Side-chain changes in a minibinder designed against a Pedobacter PKD domain-containing protein

The target was a PKD domain-containing protein from Pedobacter, possibly a single domain of it.

Target sequence: MKRQLALLILITCSFLACKKETPEVKPEFRTKKTAYYLLEPVEFMNISAEGNYVWDFGDKTSSKEANPTHTYTRPGTYTVTLTLNGQKTEVKTIIVYATLSSYLVVNDTGFDGLDVMAFYTDINGRVTDSLKLGNLAALSKSDTVFTSATIIRLRGIQMGKRTLTEYPLIRNTHNVLSMQ

Starting binder sequence: SPEIKKLIKKLEAELEKLQGRAKAYQKEAIAVARGEEGLSEEEAKKKIQALMIKERAVNIQAGKVQFKLYKAKKQL

The two are predicted to dock like this:
Amino acid sequence: MKRQLALLILITCSFLACKKETPEVKPEFRTKKTAYYLLEPVEFMNISAEGNYVWDFGDKTSSKEANPTHTYTRPGTYTVTLTLNGQKTEVKTIIVYATLSSYLVVNDTGFDGLDVMAFYTDINGRVTDSLKLGNLAALSKSDTVFTSATIIRLRGIQMGKRTLTEYPLIRNTHNVLSMQ
Amino acid sequence: SPEIKKLIKKLEAELEKLQGRAKAYQKEAIAVARGEEGLSEEEAKKKIQALMIKERAVNIQAGKVQFKLYKAKKQL
Repeated sequence: MKRQLALLILITCSFLACKKETPEVKPEFRTKKTAYYLLEPVEFMNISAEGNYVWDFGDKTSSKEANPTHTYTRPGTYTVTLTLNGQKTEVKTIIVYATLSSYLVVNDTGFDGLDVMAFYTDINGRVTDSLKLGNLAALSKSDTVFTSATIIRLRGIQMGKRTLTEYPLIRNTHNVLSMQ
Repeated sequence: SPEIKKLIKKLEAELEKLQGRAKAYQKEAIAVARGEEGLSEEEAKKKIQALMIKERAVNIQAGKVQFKLYKAKKQL
């Protein structure tokens, strides 16, 4: 009787331990990259089981959306946590780089560019700031400009026609933008 | 003169082709900058630089054609 009872206890403990050791579905997510530029949107692709999600983006902000898009406003390294049903978590690191670029505008045409302006945009194409460059004589170049922007739209008036051209600004690099 | 009108049409066609090529380079450079090609940061930087050099070379050619077109139209 004692040997049979001890054997039953061992079998039931092993059975309970095996059930507790069975993995539960944990949250899982992906991003397109692990490093981003300042103000570049980060898309979080949630591949978890359905449930209640809480995102901690590591910058004192959060979301309950299934597939949030988040934009960091300061450079740094951020620990992103996805919590499923208040219990299970997945943690990943996102690196956000500071952006500082320089550029100048060259007028490669034989005609003056009038009222040249730079419009700085975010990645979604919304204008966030602007700068007046003024008139840019034929075959001349502007002064060098420094900016944290990553995309610029140059607007000018040449031969009575408005021109508008979009350029990327490469980080930590001097960019030469050819005006049409 | 019929000769000047023929030259104008030739220059307009050439200018349109050059401007189309420059726009294609600009569009590709923006796509690379947005990460649409999945390149590393170093590869993306090199590709954007190459595309913008090519675009400027085309813009220089377009500017020369644009000036010839202006002169031809003044003779009408």

All structures, and every gain, loss or lack of change in binding described here, were estimated by computation rather than measured.

Design 1 combined E41D and R56Q, and this variant was predicted to lose affinity relative to the starting binder, the first incumbent. Both changes lay in helix 2. R56 had rested against target V106, D108 and S178 and formed a salt bridge with D108, whereas E41 had only grazed target R171. The variant could not be placed reliably on the target. Glutamine cannot supply the charge for a salt bridge, which offered a likely explanation, although the shorter acid at position 41 may also have contributed.

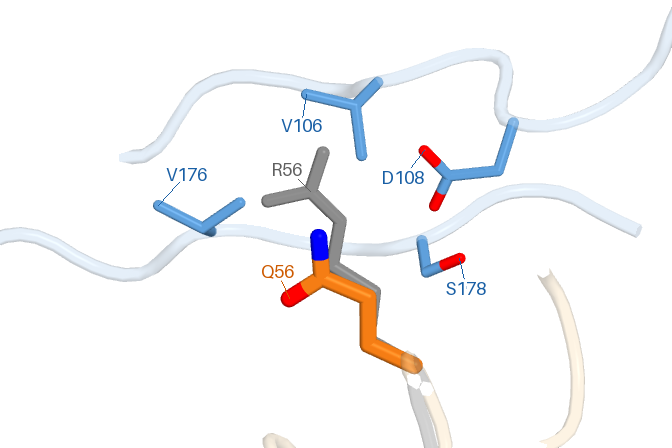
R56Q, laid onto the incumbent's pose near target V106, D108, V176 and S178, with the old side chain in gray, the new one in orange and target residues in blue. Each close-up shows one of several predicted models, with close polar atoms joined by dashes; the discussion ignores those that don't recur across predictions.

Design 2, with A22N and K45V, matched the incumbent in predicted binding and was not retained. In helix 1, asparagine at position 22 brushed target Q180 as lightly as alanine had. In helix 2, valine at position 45 lay against target I170, as lysine had. This suggested that the contact with I170 relied on the hydrocarbon part of the side chain and had little need of a charge.

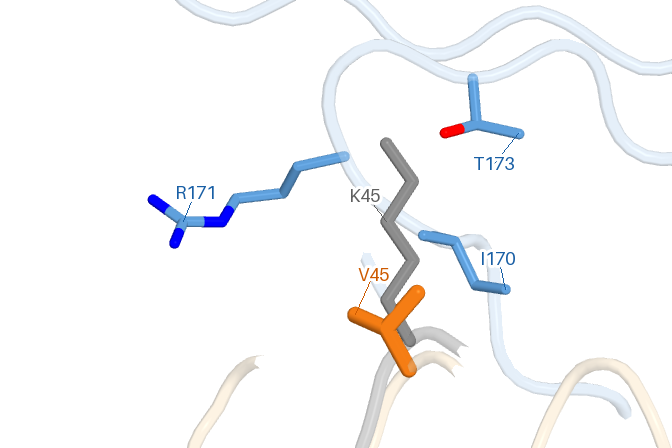
K45V, shown with target I170, R171 and T173.

Swapping in I30F for design 3 gave a weaker predicted binder. I30, in helix 1, had been nestled against target I151, E166, Y167 and P168, and no dependable binding arrangement emerged for the variant. Phenylalanine preserved the nonpolar character, so the difficulty may have been fitting a larger, rigid ring among the neighboring side chains of this particular binder.

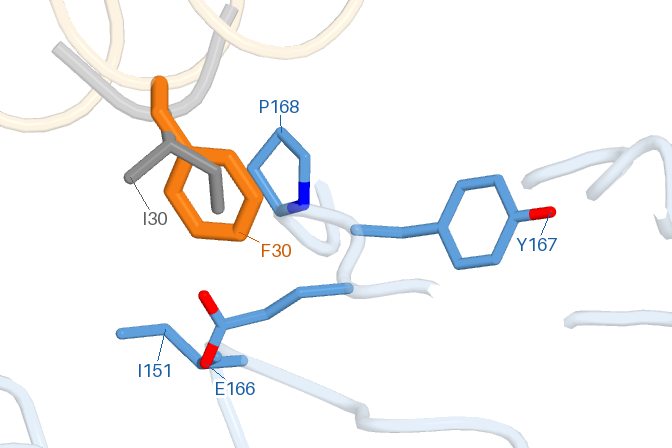
I30F, shown with target I151, E166, Y167 and P168.

Design 4 examined A29K, for which the prediction was reduced binding. The methyl group of A29, in helix 1, had sat against the ring of target P168. With lysine there, the position of the binder became uncertain. A plausible reason was that a charged amine had been brought to a nonpolar contact, where it would shed water without finding a compensating partner.

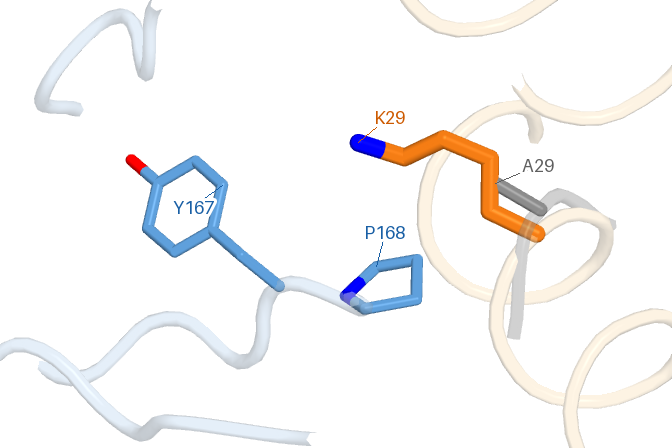
A29K, shown with target Y167 and P168.

In design 5, I48S probably left the binder holding the target less tightly, according to the calculation. I48, in helix 2, had bridged target P168 and I170, and the serine variant yielded no trustworthy complex. A small hydroxyl-bearing side chain would be expected to leave much of that hydrophobic surface uncovered.

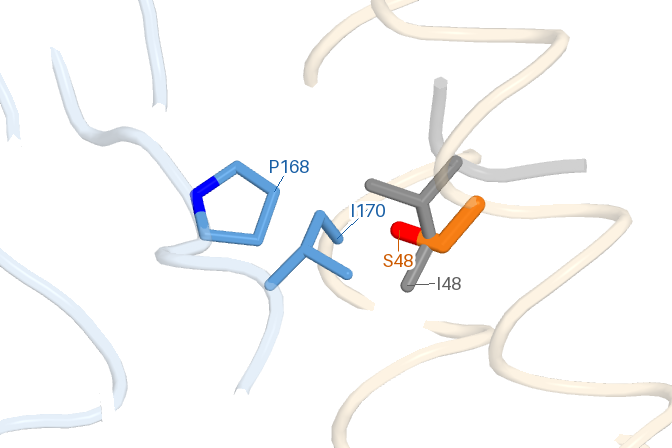
I48S, shown with target P168 and I170.

When R56S was made in design 6, predicted binding went down. The binder again lacked a well-defined placement. Serine could neither pair its charge with target D108, as arginine had, nor be expected to reach as far across V106 and S178. Because this change was made alone, it supported the inference that losing R56 could have accounted for the result of design 1.

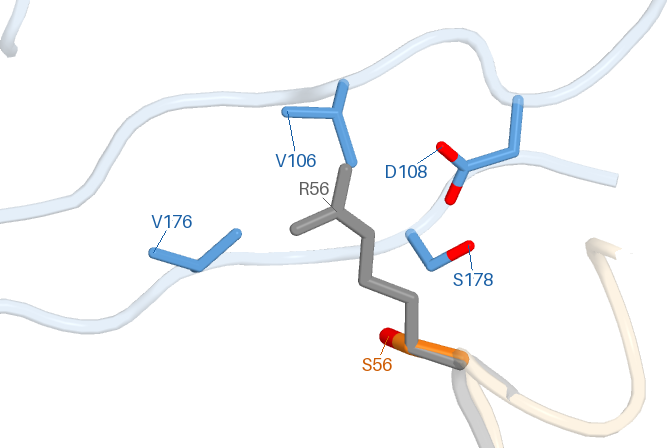
R56S, laid onto the incumbent's pose near target V106, D108, V176 and S178.

Design 7, the F67M variant, gained predicted affinity and became the incumbent. F67, toward the end of helix 2, had contacted target F111. Methionine kept that contact and also reached the adjacent G110, perhaps because its flexible chain followed the loop more closely than a ring could. In helix 1, binder R34 also acquired a hydrogen bond to the backbone of target I123, so the benefit may not have been entirely local. M67 was present in all subsequent designs.

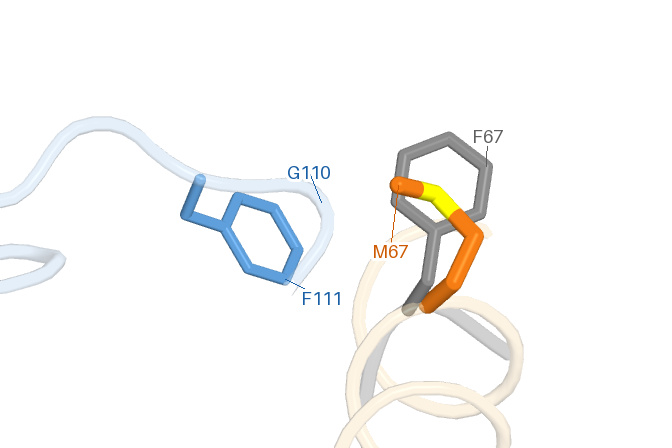
F67M, shown with target G110 and F111.

Design 8 carried Q26E and, in the prediction, underperformed the incumbent by a wide margin. Q26, in helix 1, had leaned on target T165, and the variant had no credible docked arrangement. Glutamate is nearly the same size as glutamine, which pointed to chemistry rather than fit. It placed a negative charge near target E166 and removed an amide able to donate hydrogen bonds.

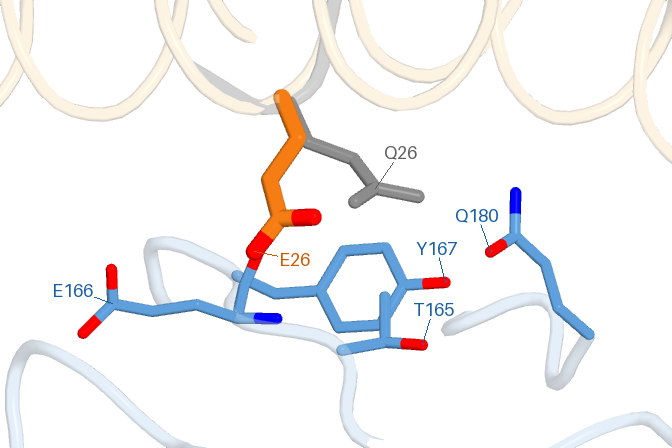
Q26E, laid onto the incumbent's pose near target T165, E166, Y167 and Q180.

With K45R and Y70W swapped in, design 9 was predicted to bind much like the incumbent, and neither change was kept. Arginine at position 45 preserved the contact with target I170. At the far end of helix 2, Y70 had touched target F111 and M159, whereas tryptophan touched only F111. Binder R34 lost its hydrogen bond to target I123 and approached the like-charged R153, and binder E55 parted from target Y167. These losses did not explain why the outcome was neutral.

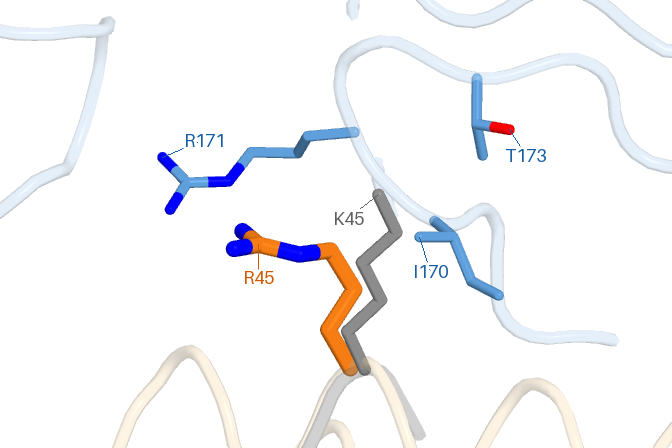
K45R, shown with target I170, R171 and T173.

Design 10 tested R34N, and the predicted effect was a large reduction in binding. R34 had lain along target I123 and donated a hydrogen bond to its backbone. The asparagine variant could not be positioned with any certainty. Its short, polar side chain may have been unable either to reach that backbone or to offer useful nonpolar contact in exchange.

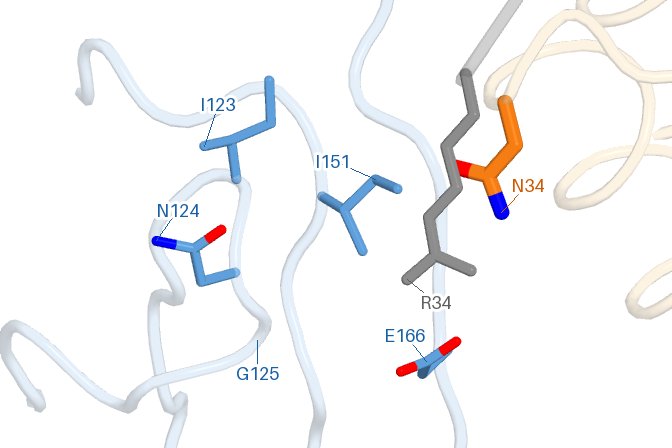
R34N, shown with target I123, N124, G125, I151 and E166.

In design 11, R34L and E55F probably left the modelled binder attached about as tightly as before, and the incumbent stood. Leucine gave up the interactions with target I123 and settled against I151. In helix 2, phenylalanine forfeited the hydrogen bond from E55 to target Y167 but spread across Y167, S178 and Q180. Binder Q26 traded its contact with target T165 for a hydrogen bond to the E166 backbone. Arginine was therefore not indispensable at position 34, although a gain at one site could have masked a loss at the other.

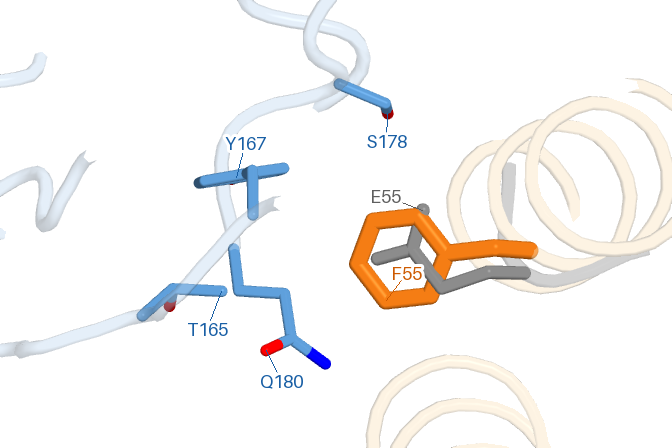
E55F, shown with target T165, Y167, S178 and Q180.

When I30H and R34I were made together in design 12, predicted binding fell sharply. No reliable complex was obtained. Histidine brought a polar ring to the site where I30 had met target I151, E166, Y167 and P168, while isoleucine removed the side chain that had hydrogen bonded to target I123. Either could have been costly, and their effects could not be separated.

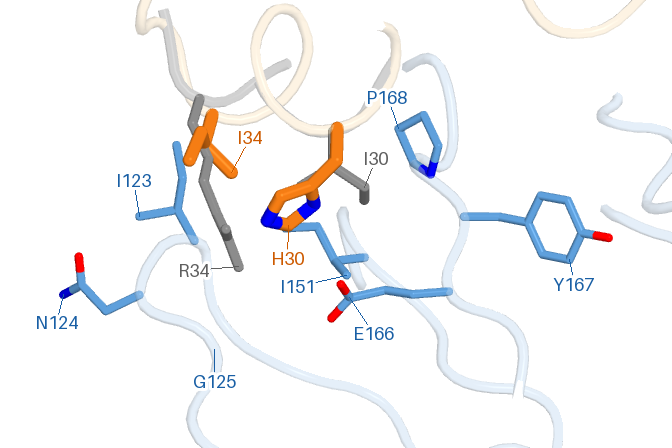
I30H and R34I, laid onto the incumbent's pose near target I123, I151 and E166 to P168.

Design 13, the variant with Q26N and I60F, lost predicted affinity. Asparagine formed a hydrogen bond to the backbone of target E166 in place of the contact between Q26 and T165. Phenylalanine, in helix 2, lay against target D108 as I60 had. Binder M52 gained contact with target P168, but A29 lost it, and R34 disengaged from target I123. Helix 1 thus appeared less well seated despite the new hydrogen bond, though neither change could be singled out as the cause.

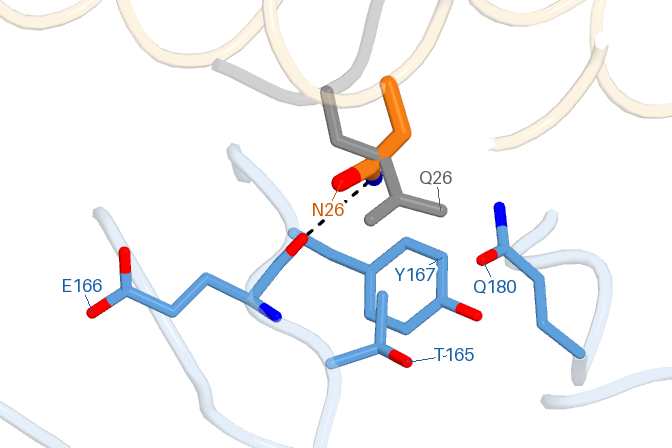
Q26N, shown with target T165, E166, Y167 and Q180.

Design 14, comprising N59L and I60H, fell far short of the incumbent in predicted binding. N59, in helix 2, had hydrogen bonded to target S178, including its backbone, and to Q180, while I60 had rested on D108. The variant's binding mode was unresolved. Leucine has a shape similar to asparagine but no polar side-chain atoms, so loss of those bonds was a reasonable explanation. A contribution from the histidine could not be excluded.

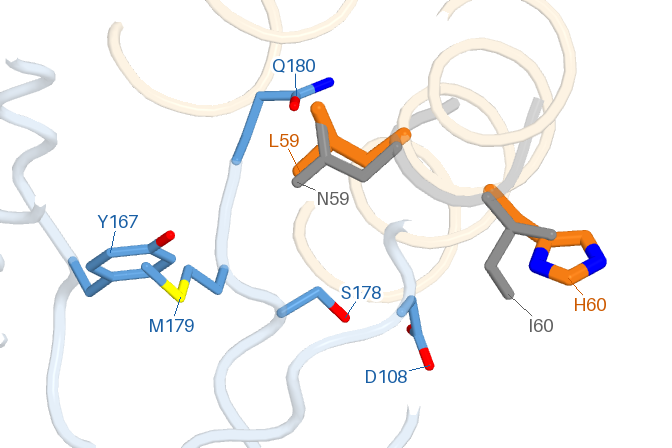
N59L and I60H, shown with target D108, Y167, S178, M179 and Q180.

Swapping in R34H for design 15 produced a much weaker predicted binder, again without a dependable placement. Histidine is shorter than arginine and mostly uncharged at neutral pH. Like asparagine, it may have failed to reach the backbone of target I123 while being too polar to imitate the contact that leucine had made with I151.

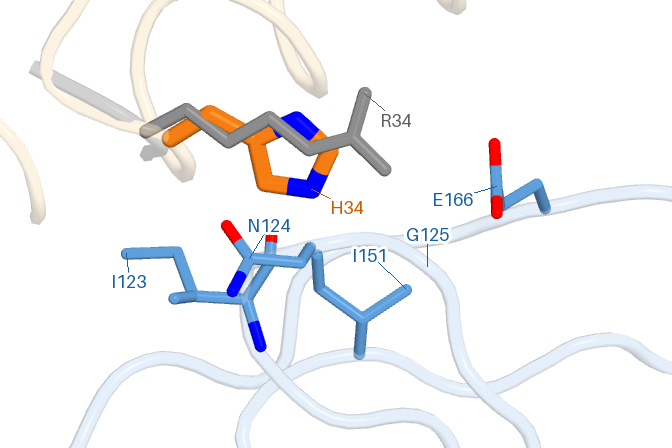
R34H, laid onto the incumbent's pose near target I123, N124, G125, I151 and E166.

Design 16 examined E55R, which was predicted to enhance binding greatly, and it became the incumbent. E55 had contacted and hydrogen bonded to target Y167. Arginine remained against Y167 but made its hydrogen bond to the backbone of S178, which its length and donor groups would suit and a glutamate's carboxylate would less readily do. Binder Q26 also gained contact with target E166 and a hydrogen bond to its backbone, and M52 met target P168. The change appeared to improve the seating of both helices, and R55 was carried forward.

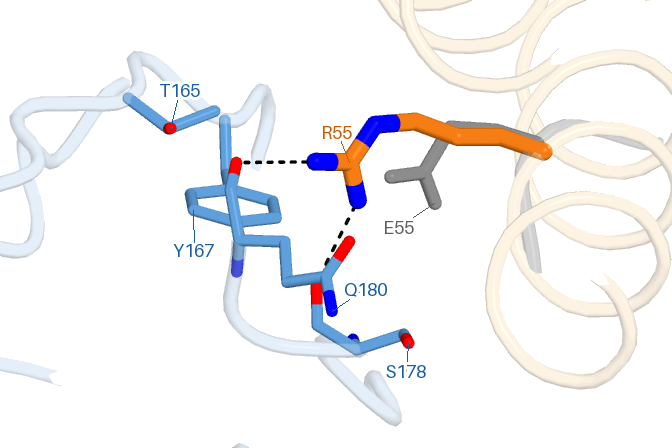
E55R, shown with target T165, Y167, S178 and Q180.

In design 17, A29M and I30F probably left the binder holding the target more tightly, as computed, and both were retained. Methionine extended the contact at position 29 from target P168 to Y167, suggesting that lysine had been hindered by its charge more than its length. Phenylalanine met the same target residues as I30, namely I151, E166, Y167 and P168. Binder A33 gained contact with target P168 and M52 with L177. Binder Q26 exchanged its packing against target T165 and E166 for a hydrogen bond to T165, and R34 lost a contact with I151. I30F alone had been unfavorable in design 3, so its acceptance here may have depended on M29, R55 or M67. Neither new change could be credited separately.

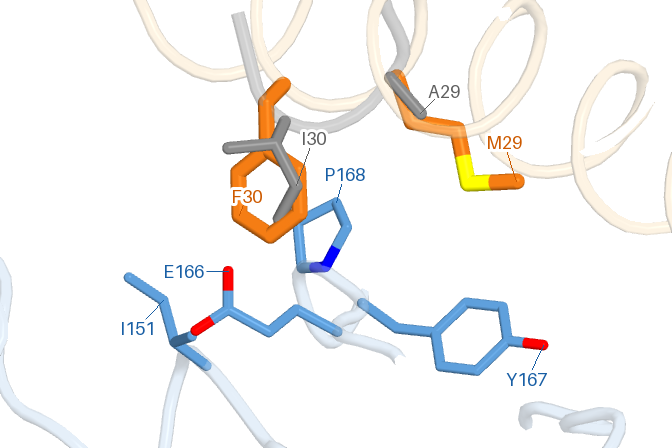
A29M and I30F, shown with target I151, E166, Y167 and P168.

Design 17 was the best overall. It differed from the starting binder by A29M, I30F, E55R and F67M, was predicted to bind far better, and had a confidently modelled interface.

Final binder sequence: SPEIKKLIKKLEAELEKLQGRAKAYQKEMFAVARGEEGLSEEEAKKKIQALMIKRRAVNIQAGKVQMKLYKAKKQL

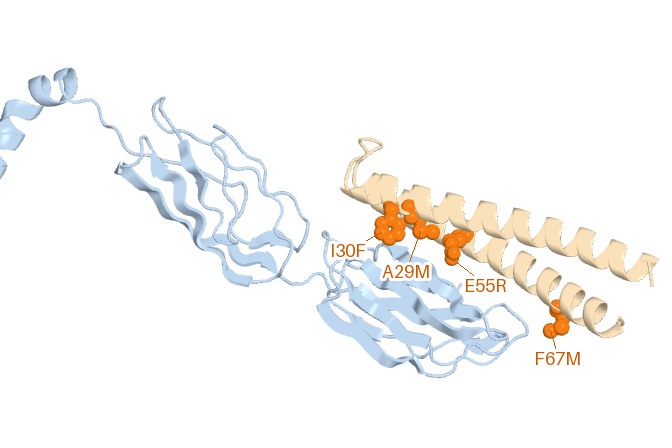
The final complex, with the target in pale blue, the binder in pale orange and the side chains that differ from the start as orange spheres.

Taken together, the predictions favored nonpolar coverage of target I151, Y167, P168 and I170, supplied in the final binder by M29, F30, A33, I48 and M52. Beside this patch they favored polar side chains with specific partners. Binder Q26 hydrogen bonded to target T165, R55 to T165, Y167 and the Q180 backbone, and N59 to S178, while R56 formed a salt bridge with D108 and E41 another with R171. At the target loop containing G110 and F111, a flexible methionine was preferred to phenylalanine at binder position 67, with Y70 covering F111 and M159. Binder positions 22 and 45 appeared tolerant.

The predictions disfavored an acid at binder position 26, a lysine at 29, a small polar residue at 48 and replacement of R56 by glutamine or serine. They also argued against asparagine or histidine at 34, even though R34 was not among the final contacts. Histidine at 30 and removal of the N59 amide were suspect, but had been tested only alongside other changes. Whether an aromatic ring was favored at position 30 appeared to depend on the rest of the binder.